# Maturing a Nanobody Against the Hydrogenase Maturation Factor HypA

The target was HypA from Lolliginicoccus, a member of a protein family that helps deliver nickel to hydrogenase enzymes. The binder was a nanobody, a single antibody domain that contacts its target mainly through three loops, CDR1, CDR2 and CDR3. Every structure and every outcome described here came from a model's prediction, not from a laboratory measurement.

Residues were numbered sequentially along each chain, so the nanobody numbers do not follow an antibody numbering scheme.

Target sequence: MHELAITESIVDAVCEHAAGRRVRSVQVEIGALCAVVPDAMHFCFDLATAGTIADGAALDLDIITARARCKACDREFVLVDMILLCDCGSADVDVITGREMCIKSMKVG

Starting nanobody, the first template: QVQLVESGGGSVQAGGSLRLSCAASGKTSSIGAMGWFRQAPGKEREGVAALIILNGATYYADSVKGRFTVSLDNAKNTVYLQMNSLKPEDTALYYCAAGRRPPENYRRSGDDLYWGQGTQVTVSA

Backbone model:
């Protein structure tokens, strides 16, 4: 994922929903499997908001832990090293969390 | 506290080049990114370019891609903006900015940016 493109999409959505009201803060959930760099997300957000009604808004970036479930042994486990492989040796896993890219909330006024 | 000092602004004819510098001093270990913004008279401030300290990644506004290059000299805590093929519409007050790393939950407000005083760039037709 390219952080500038992600933040531009977030800012577009935020400004549309604000309907002319000043945006004070945005809370965003990003899954760990998206592999974003937090410093890049924050500075790209500042670049993307400049001159908009979201200029100066706080960004609360919540990185969601990646979790998977093995279809072979039915275990649920954390994807610590981003490798989609169960301890049982199976690669047949479902990702439960870790791919989020959504605006959780925003504050206006 | 971080202080940012810009230099290198001036007047140039269209098609010319300028190189801006932004020297950071103070608590520079807290900086995660540095970049450039600009504001022309009567217009909103806009982002120009950024460099991420951790990995060296760079980002550019579409209006300056291919013409401007941001770079870092880590030893001097100085970020540069090389501006080539300058156009009259590049005329603006250019500000250096530095983004502080948020220590918790990756939360940062706009108040956590450090700003330079600005340096004027004027491009004549």
């Amino acid at each position: 994922m390219h952080e500038l493109a992600i933040t531009e999409s977030i800012v577009d959505a935020v400004c549309e929903h604000a309907a002319g009201r000043r945006v004070r803060s945005v809370q965003v959930e990003i899954g760990a499997l998206c592999a974003v760099v937090p410093d890049a997300m924050h500075f790209c957000f500042d670049l993307a908001t400049a001159g908009t009604i979201a200029d100066g808004a706080a960004l609360d970036l919540d990185i969601i832990t990646a979790r998977a479930r093995c279809k072979a042994c039915d275990r649920e486990f954390v994807l610590v090293d981003m490798i989609l492989l169960c301890d049982c040796g199976s690669a047949d896993v479902d990702v439960i969390t870790g791919r989020e890219m959504c605006i959780k909330s925003m504050k206006v006024g | 506290q971080v202080q940012l000092v810009e230099s290198g602004g001036g007047s140039v004819q269209a098609g010319g080049s300028l190189r801006l510098s932004c020297a950071a001093s103070g608590k520079t270990s807290s900086i995660g990114a540095m970049g450039w913004f600009r504001q022309a008279p009567g217009k909103e401030r806009e982002g120009v370019a950024a460099l991420i300290i951790l990995n060296g990644a760079t980002y550019y506004a579409d209006s300056v891609k291919g013409r401007f290059t941001v770079s870092l000299d880590n030893a001097k805590n100085t970020v540069y903006l090389q501006m080539n093929s300058l156009k009259p519409e590049d005329t603006a007050l250019y500000y250096c900015a530095a983004g502080r790393r948020p220590p918790e939950n990756y939360r940062r407000s706009g108040d956590d940016l450090y700003w330079g005083q600005g340096t004027q760039v004027t491009v004549s037709a």

In the modelled complex, the nanobody sat across a helix and a neighbouring strand of HypA. Its Ala33 (CDR1), Phe37 (framework) and Ala50 (CDR2) gathered around target Phe43, with Phe37 and Ala50 also reaching target Leu47. In CDR2, Ile52 rested on target Asp39 and Ala40, while Tyr59 hydrogen-bonded to target Glu3 and packed on Leu4, Ala40 and Cys44. Framework Arg45 formed a salt bridge with target Asp55. The long CDR3 ran beside the target strand holding Ala58 to Ile63, pairing with it partly backbone to backbone, and its Arg101 and Arg108 formed salt bridges with target Asp39 and Asp46.

Each candidate below carried one or more mutations and was compared with the template, meaning the best design up to that point.

1. The first candidate combined Gly35 to Met in CDR1 with Asn105 to Thr and Leu113 to Trp in CDR3. In the template, Gly35 only grazed target Phe43, Asn105 lightly met Asp60 and Leu61, and Leu113 packed on Phe43 and Asp46. Given these three mutations, the variant was expected to fall short of the template in binding the target, so the template was kept. Met35 now packed on Phe43, and Trp113 hydrogen-bonded to Asp39 and packed on His42, but Thr105 held nothing steadily. The whole pose shifted, and Ala33 and Phe37 lost part of their packing on the helix. The added bulk may have forced that shift, though the three mutations cannot be separated.

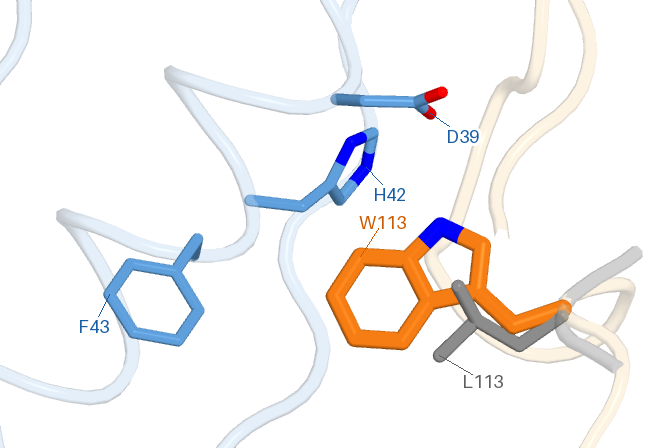
Leu113 to Trp, with the old side chain in gray, the new one in orange and target residues Asp39, His42 and Phe43 in blue; the old binder is laid onto the new pose. Here and below, any dashes link polar atoms that lie close in one sampled model; a bond that most other predictions lack is treated as absent in the text.

2. The next candidate carried Arg107 to Glu in CDR3. The arginine had packed on target Asp60. Arg107 to Glu: a much worse binder, by prediction, and the template did not change. The model could not settle on a reliable placement for this variant, so no new contacts can be read from it. A likely reason is charge: glutamate brings a negative group towards the negative Asp60, where the arginine had been positive.

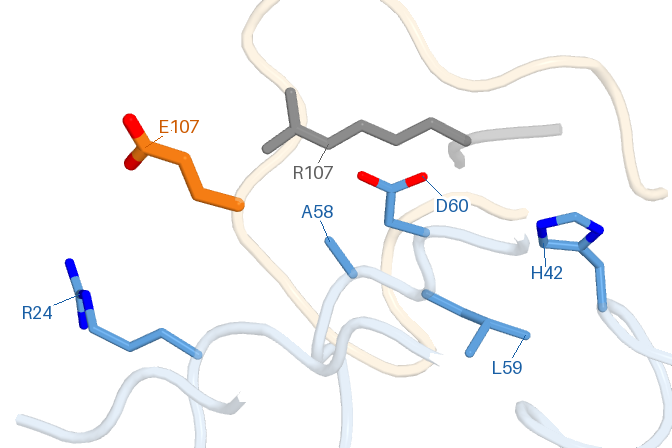
Arg107 to Glu near target residues His42, Leu59 and Asp60, with the variant laid onto the earlier design's pose.

3. Tyr106 to Ser came next, in the middle of CDR3. The tyrosine was among the busiest residues of the interface: it packed on target Pro38, Leu61 and Ile63, and its backbone hydrogen-bonded to His42 and to the backbone of Leu61. Introduced into the binder, Tyr106 to Ser gave a predicted affinity that was improved, and this variant became the template. Ser106 had no steady contact with the target at all. The contacts therefore do not explain the gain; at most, they suggest that the large aromatic ring was not needed here.

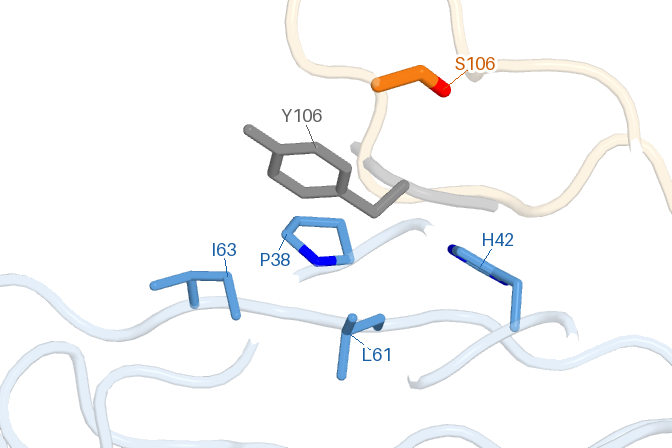
Tyr106 to Ser beside target residues Pro38, His42, Leu61 and Ile63.

4. With Ser106 in place, Ala50 to Leu was tried in CDR2. Ala50 packed on target Phe43 and Leu47, at the heart of the greasy contact with the helix. The mutation was predicted to leave the hold of the binder on the target, versus the template, much looser, and it was dropped. No trustworthy pose emerged. Leucine is just as greasy as alanine but larger, so crowding against Phe43 and Leu47 is the probable fault.

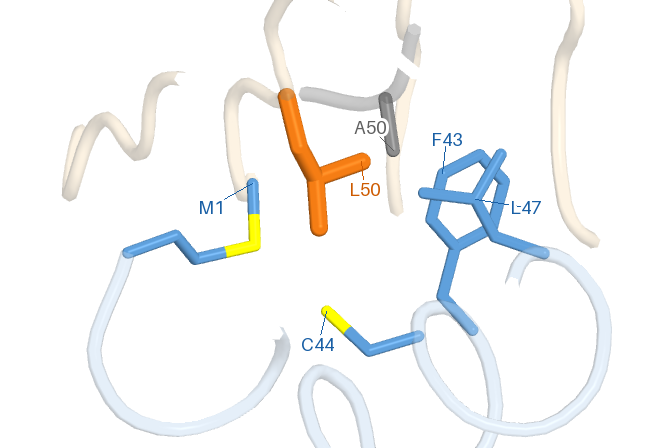
Ala50 to Leu beside target residues Phe43, Cys44 and Leu47.

5. Position 107 was then revisited with Arg107 to Ile. In the current template the arginine made only light contact with target His42, Leu59 and Asp60. Given Arg107 to Ile, the variant was expected to fall far short of the template in binding the target, and the template stood. Again the model offered no dependable pose. Isoleucine carries no charge, so the loss of a positive group near Asp60 could account for this result as well as the one with glutamate.

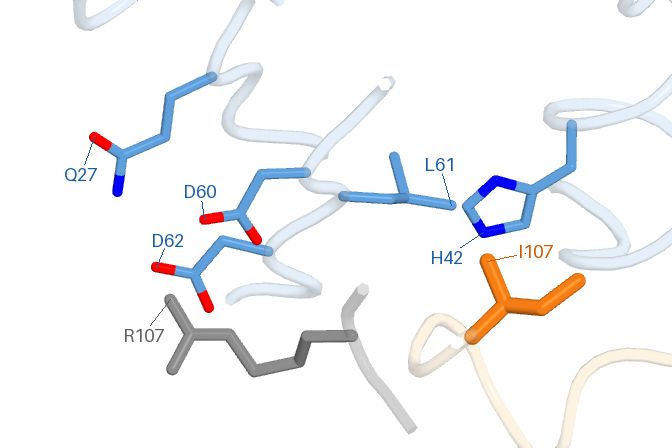
Arg107 to Ile near target residues His42, Asp60 and Leu61, with the variant laid onto the earlier design's pose.

6. This candidate joined three mutations: Tyr59 to Phe in CDR2, and Arg101 to Pro and Arg108 to Leu in CDR3. Tyr59 hydrogen-bonded to target Glu3 and packed on Leu4, Ala40 and Cys44; Arg101 held a salt bridge with Asp39; Arg108 lightly touched His42 and Leu59. Tyr59 to Phe with Arg101 to Pro and Arg108 to Leu: a far worse binder, as modelled, and none of the three was carried forward. The placement was too uncertain to interpret. Together the mutations removed a hydroxyl and two positive charges, which may have cost polar contacts, but no single one can be blamed.

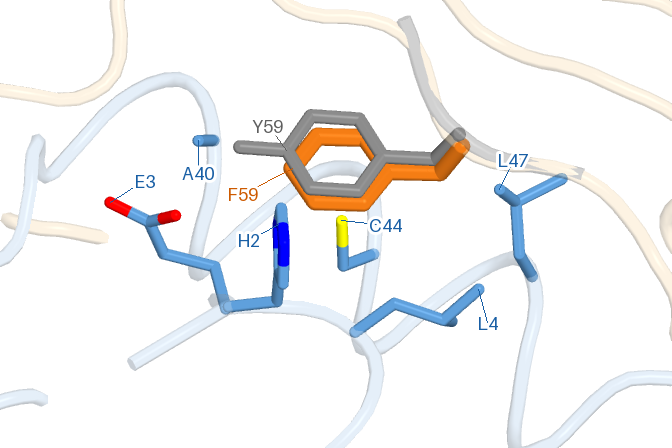
Tyr59 to Phe near target residues Glu3, Leu4, Ala40 and Cys44, with the variant laid onto the earlier design's pose.

7. Arg107 to Leu replaced the same CDR3 arginine with another greasy side chain. As before, Arg107 lay lightly against target His42, Leu59 and Asp60. Introduced into the binder, Arg107 to Leu gave an affinity predicted to be severely compromised, so the arginine was retained. Once more there was no reliable pose to examine. Glutamate, isoleucine and leucine share one feature, the absence of a positive charge, and that remains the simplest inferred explanation.

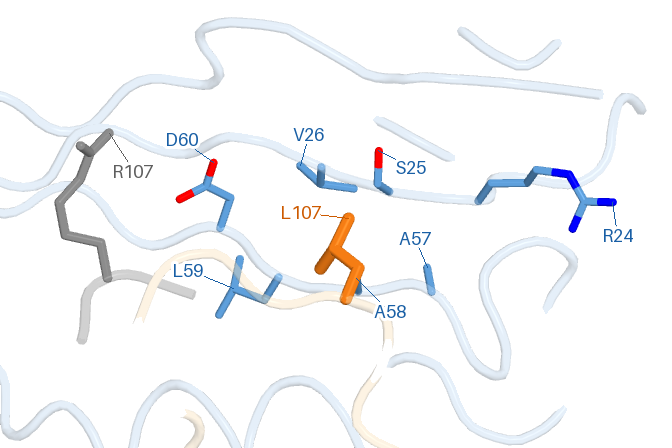
Arg107 to Leu near target residues Ala58, Leu59 and Asp60, with the variant laid onto the earlier design's pose.

8. Leu113 to Arg was tested by itself, near the end of CDR3. The leucine packed on target Phe43 and Asp46. The mutation was predicted to leave the hold of the binder on the target, versus the template, looser, and the leucine stayed. Arg113 did find partners: it packed on Asp46, formed a salt bridge with it, and its side chain hydrogen-bonded to the backbone of Gly56 and Ala57. Its contact with Phe43 was gone, however, and losing that greasy contact may have outweighed the new polar ones.

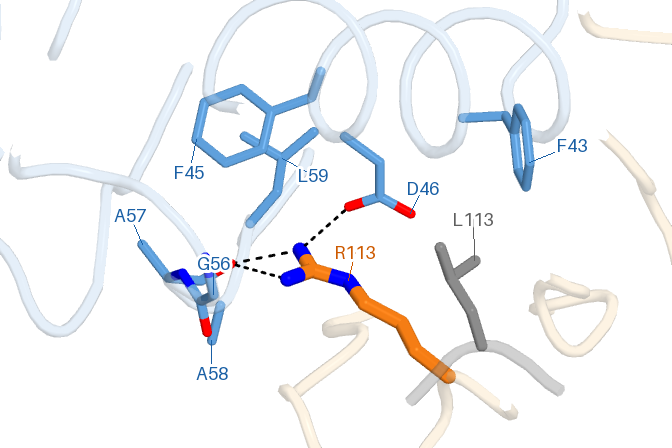
Leu113 to Arg beside target residues Phe43, Asp46, Gly56 and Ala57.

9. The same Leu113 to Arg then returned with two CDR3 companions, Gly99 to Arg and Pro103 to Thr. Gly99 had only brushed target Phe43, Pro103 had no steady contact, and Leu113 again packed on Phe43 and Asp46. Given the three mutations together, the variant was expected to surpass the template in binding the target, and it became the new template. Arg99 packed on His42 and Phe43 and formed a salt bridge with Asp46. Arg113 also paired with Asp46, while Thr103 touched nothing steadily. Since Arg113 alone had been predicted to weaken binding, the gain depended on its companions; Arg99, which covers Phe43, is the likelier contributor, but this candidate does not prove it.

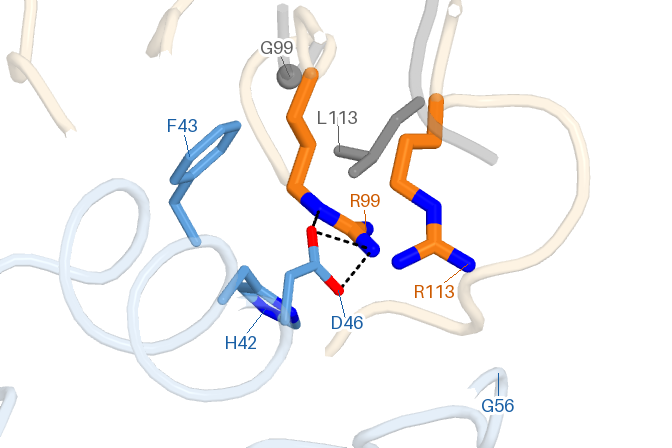
Leu113 to Arg and Gly99 to Arg, with target residues His42, Phe43 and Asp46.

10. Asn105 to His followed, in CDR3. The asparagine made only faint contact with target Leu61, Asp62 and Ile63. Asn105 to His: no real change in predicted binding, and the template was left alone. His105 had no steady contact with the target. A side chain that contributes little can probably be exchanged at little cost.

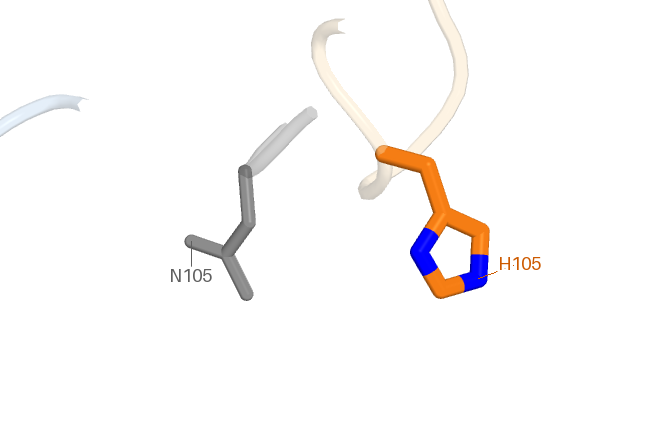
Asn105 to His, with the old binder laid onto the new pose and no target residue close enough to be drawn.

11. Arg113 to Lys exchanged one positive side chain for another. Arg113 packed on target Asp46 and formed a salt bridge with it. Introduced into the binder, Arg113 to Lys gave a predicted affinity that was essentially conserved, and the template kept its arginine. Lys113 made the same packing and the same salt bridge, with only small changes elsewhere. Keeping the positive charge opposite Asp46 plausibly explains the even result.

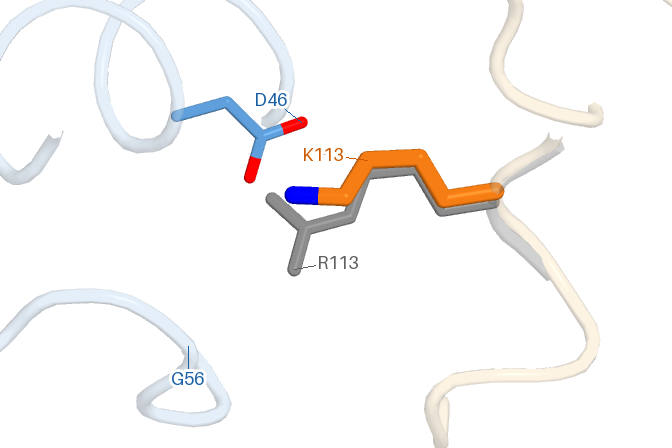
Arg113 to Lys beside target residues Asp46 and Gly56.

12. Arg99 to Ile probed the other arginine facing this patch. Arg99 packed on target His42 and Phe43 and formed a salt bridge with Asp46. The mutation was predicted to leave the hold of the binder on the target, versus the template, far looser, and it was rejected. Ile99 still packed on His42 and Phe43, but its salt bridge was lost, and contacts of Tyr59 and Pro102 thinned as well. Greasy packing alone was apparently not enough here; the missing charge is the likely cause.

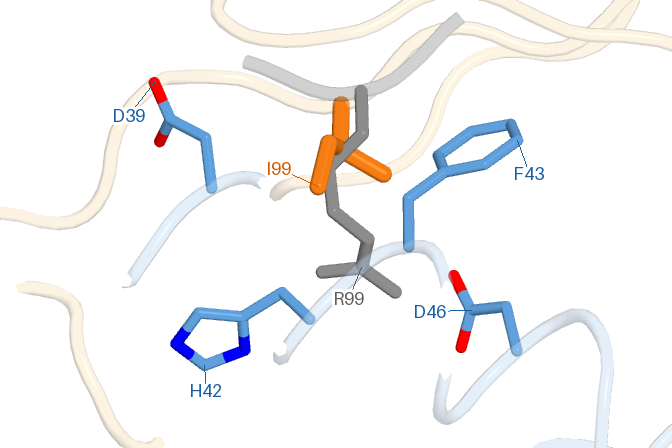
Arg99 to Ile beside target residues His42, Phe43 and Asp46.

13. Arg113 to Asp reversed the charge at the position where lysine had been tried. In the template, Arg113 was packed on and salt-bridged to target Asp46. Given Arg113 to Asp, the variant was expected to fall far short of the template in binding the target, and it was set aside. The model gave no firm placement. An aspartate close to Asp46 sets two negative charges near each other, which probably made this spot unfavorable.

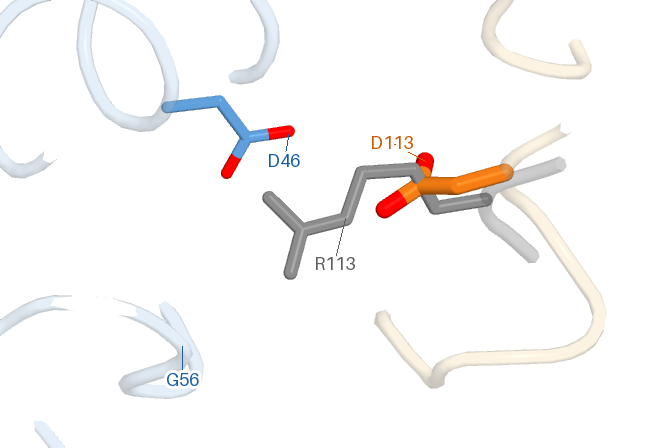
Arg113 to Asp near target residues Asp46 and Gly56.

14. Ile52 to Val trimmed a CDR2 side chain slightly. Ile52 packed on target Asp39 and Ala40. Ile52 to Val: about the same binder, by prediction, so the template was unchanged. Val52 kept both contacts, and the remaining differences were minor. The two side chains are close in size and greasiness, which fits the result.

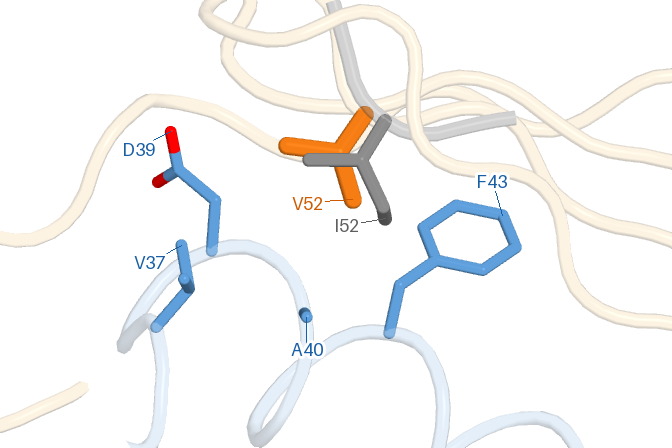
Ile52 to Val beside target residues Asp39 and Ala40.

15. Ser106 to Thr went back to the middle of CDR3. The serine lightly touched target Asp60, Leu61 and Asp62. Introduced into the binder, Ser106 to Thr gave an affinity predicted to be roughly conserved, and the serine remained. Thr106 gained visible contacts: its backbone hydrogen-bonded to His42, its side chain hydrogen-bonded to the backbone of Leu61, and it packed on Leu61. Meanwhile, Pro102 lost its packing on Pro38 and His42, which may have cancelled the benefit.

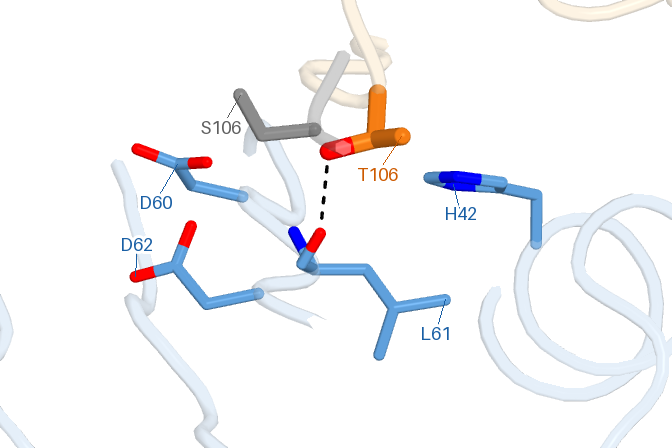
Ser106 to Thr beside target residues His42, Asp60 and Leu61.

16. Pro102 to Ala was the next mutation, also in CDR3. Pro102 packed on target Pro38, Asp39 and His42. The mutation was predicted to leave the hold of the binder on the target, versus the template, tighter, and the variant became the new template. Ala102 kept its packing on Pro38 and gained a backbone hydrogen bond to Asp39. Nearby, Glu104 paired backbone to backbone with Ile63 and packed on it, and Arg107 packed on Ala58. Alanine's backbone is less constrained than proline's, which may have let the loop settle more closely, although some contacts of Tyr59 and Ala97 were lost.

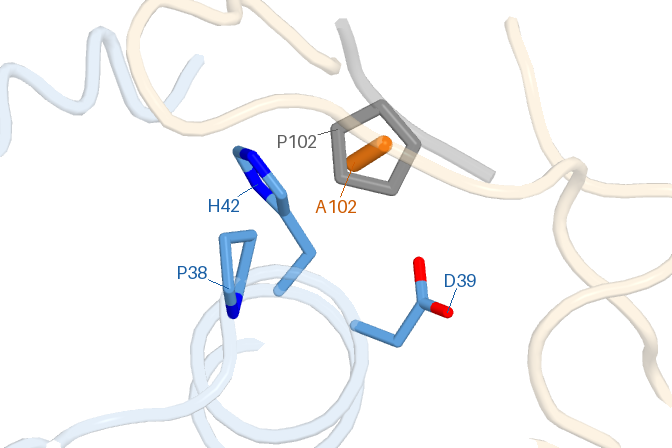
Pro102 to Ala beside target residues Pro38, Asp39 and His42.

17. Arg113 to Gly removed the side chain at position 113 altogether. Arg113 still packed on target Asp46 and formed a salt bridge with it. Given Arg113 to Gly, the variant was expected to roughly equal the template in binding the target, and the template was not replaced. Gly113 had no steady contact, but Arg99 now packed on Asp46. That may have made up for the missing side chain.

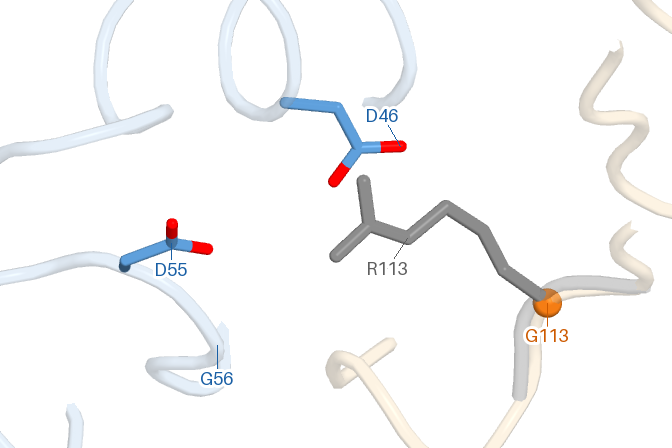
Arg113 to Gly near target residues Asp46, Asp55 and Gly56.

The best design overall was therefore the template that carried Gly99 to Arg, Pro102 to Ala, Pro103 to Thr, Tyr106 to Ser and Leu113 to Arg. It was predicted to bind far better than the starting nanobody, though whether it truly binds is unknown.

Final nanobody: QVQLVESGGGSVQAGGSLRLSCAASGKTSSIGAMGWFRQAPGKEREGVAALIILNGATYYADSVKGRFTVSLDNAKNTVYLQMNSLKPEDTALYYCAARRRATENSRRSGDDRYWGQGTQVTVSA

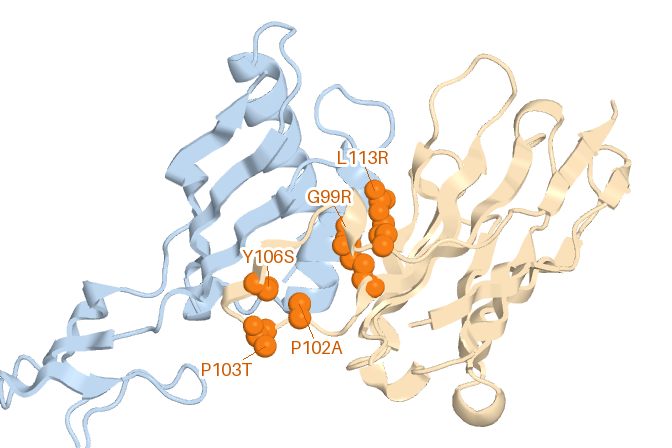
The whole final complex, with the target in pale blue, the binder in pale orange and the side chains that differ from the start as orange spheres.

What does this target want from a binder? The predictions favor small, greasy side chains over the helix at target Phe43 and Leu47. Alanine suited position 50 and leucine did not, while either isoleucine or valine served at position 52. Beside that patch, target Asp46 favors a positive partner. Arginine at 99 looked important, since isoleucine there was predicted to be much weaker. Position 113 was more forgiving once Arg99 was present: arginine, lysine and glycine came out alike, but aspartate was strongly disfavored.

Along the target strand, the predictions favor arginine at 107, near Asp60; glutamate, isoleucine and leucine all failed there in the model. Position 106 did better with serine than with tyrosine, and threonine matched serine, so a large ring is unnecessary. Alanine was preferred to proline at 102, and position 105 accepted asparagine or histidine.

Some lessons remain open. Tyr59, Arg101 and Arg108 make sensible polar contacts and are prudent to keep, but they were changed only together. The effect of Thr103 was never isolated, and Ala33, Phe37, Glu44 and Arg45 were never varied. Above all, the predictions advise against placing negative charge near Asp46 or Asp60, crowding the helix contact, and judging a mutation by its number of contacts alone.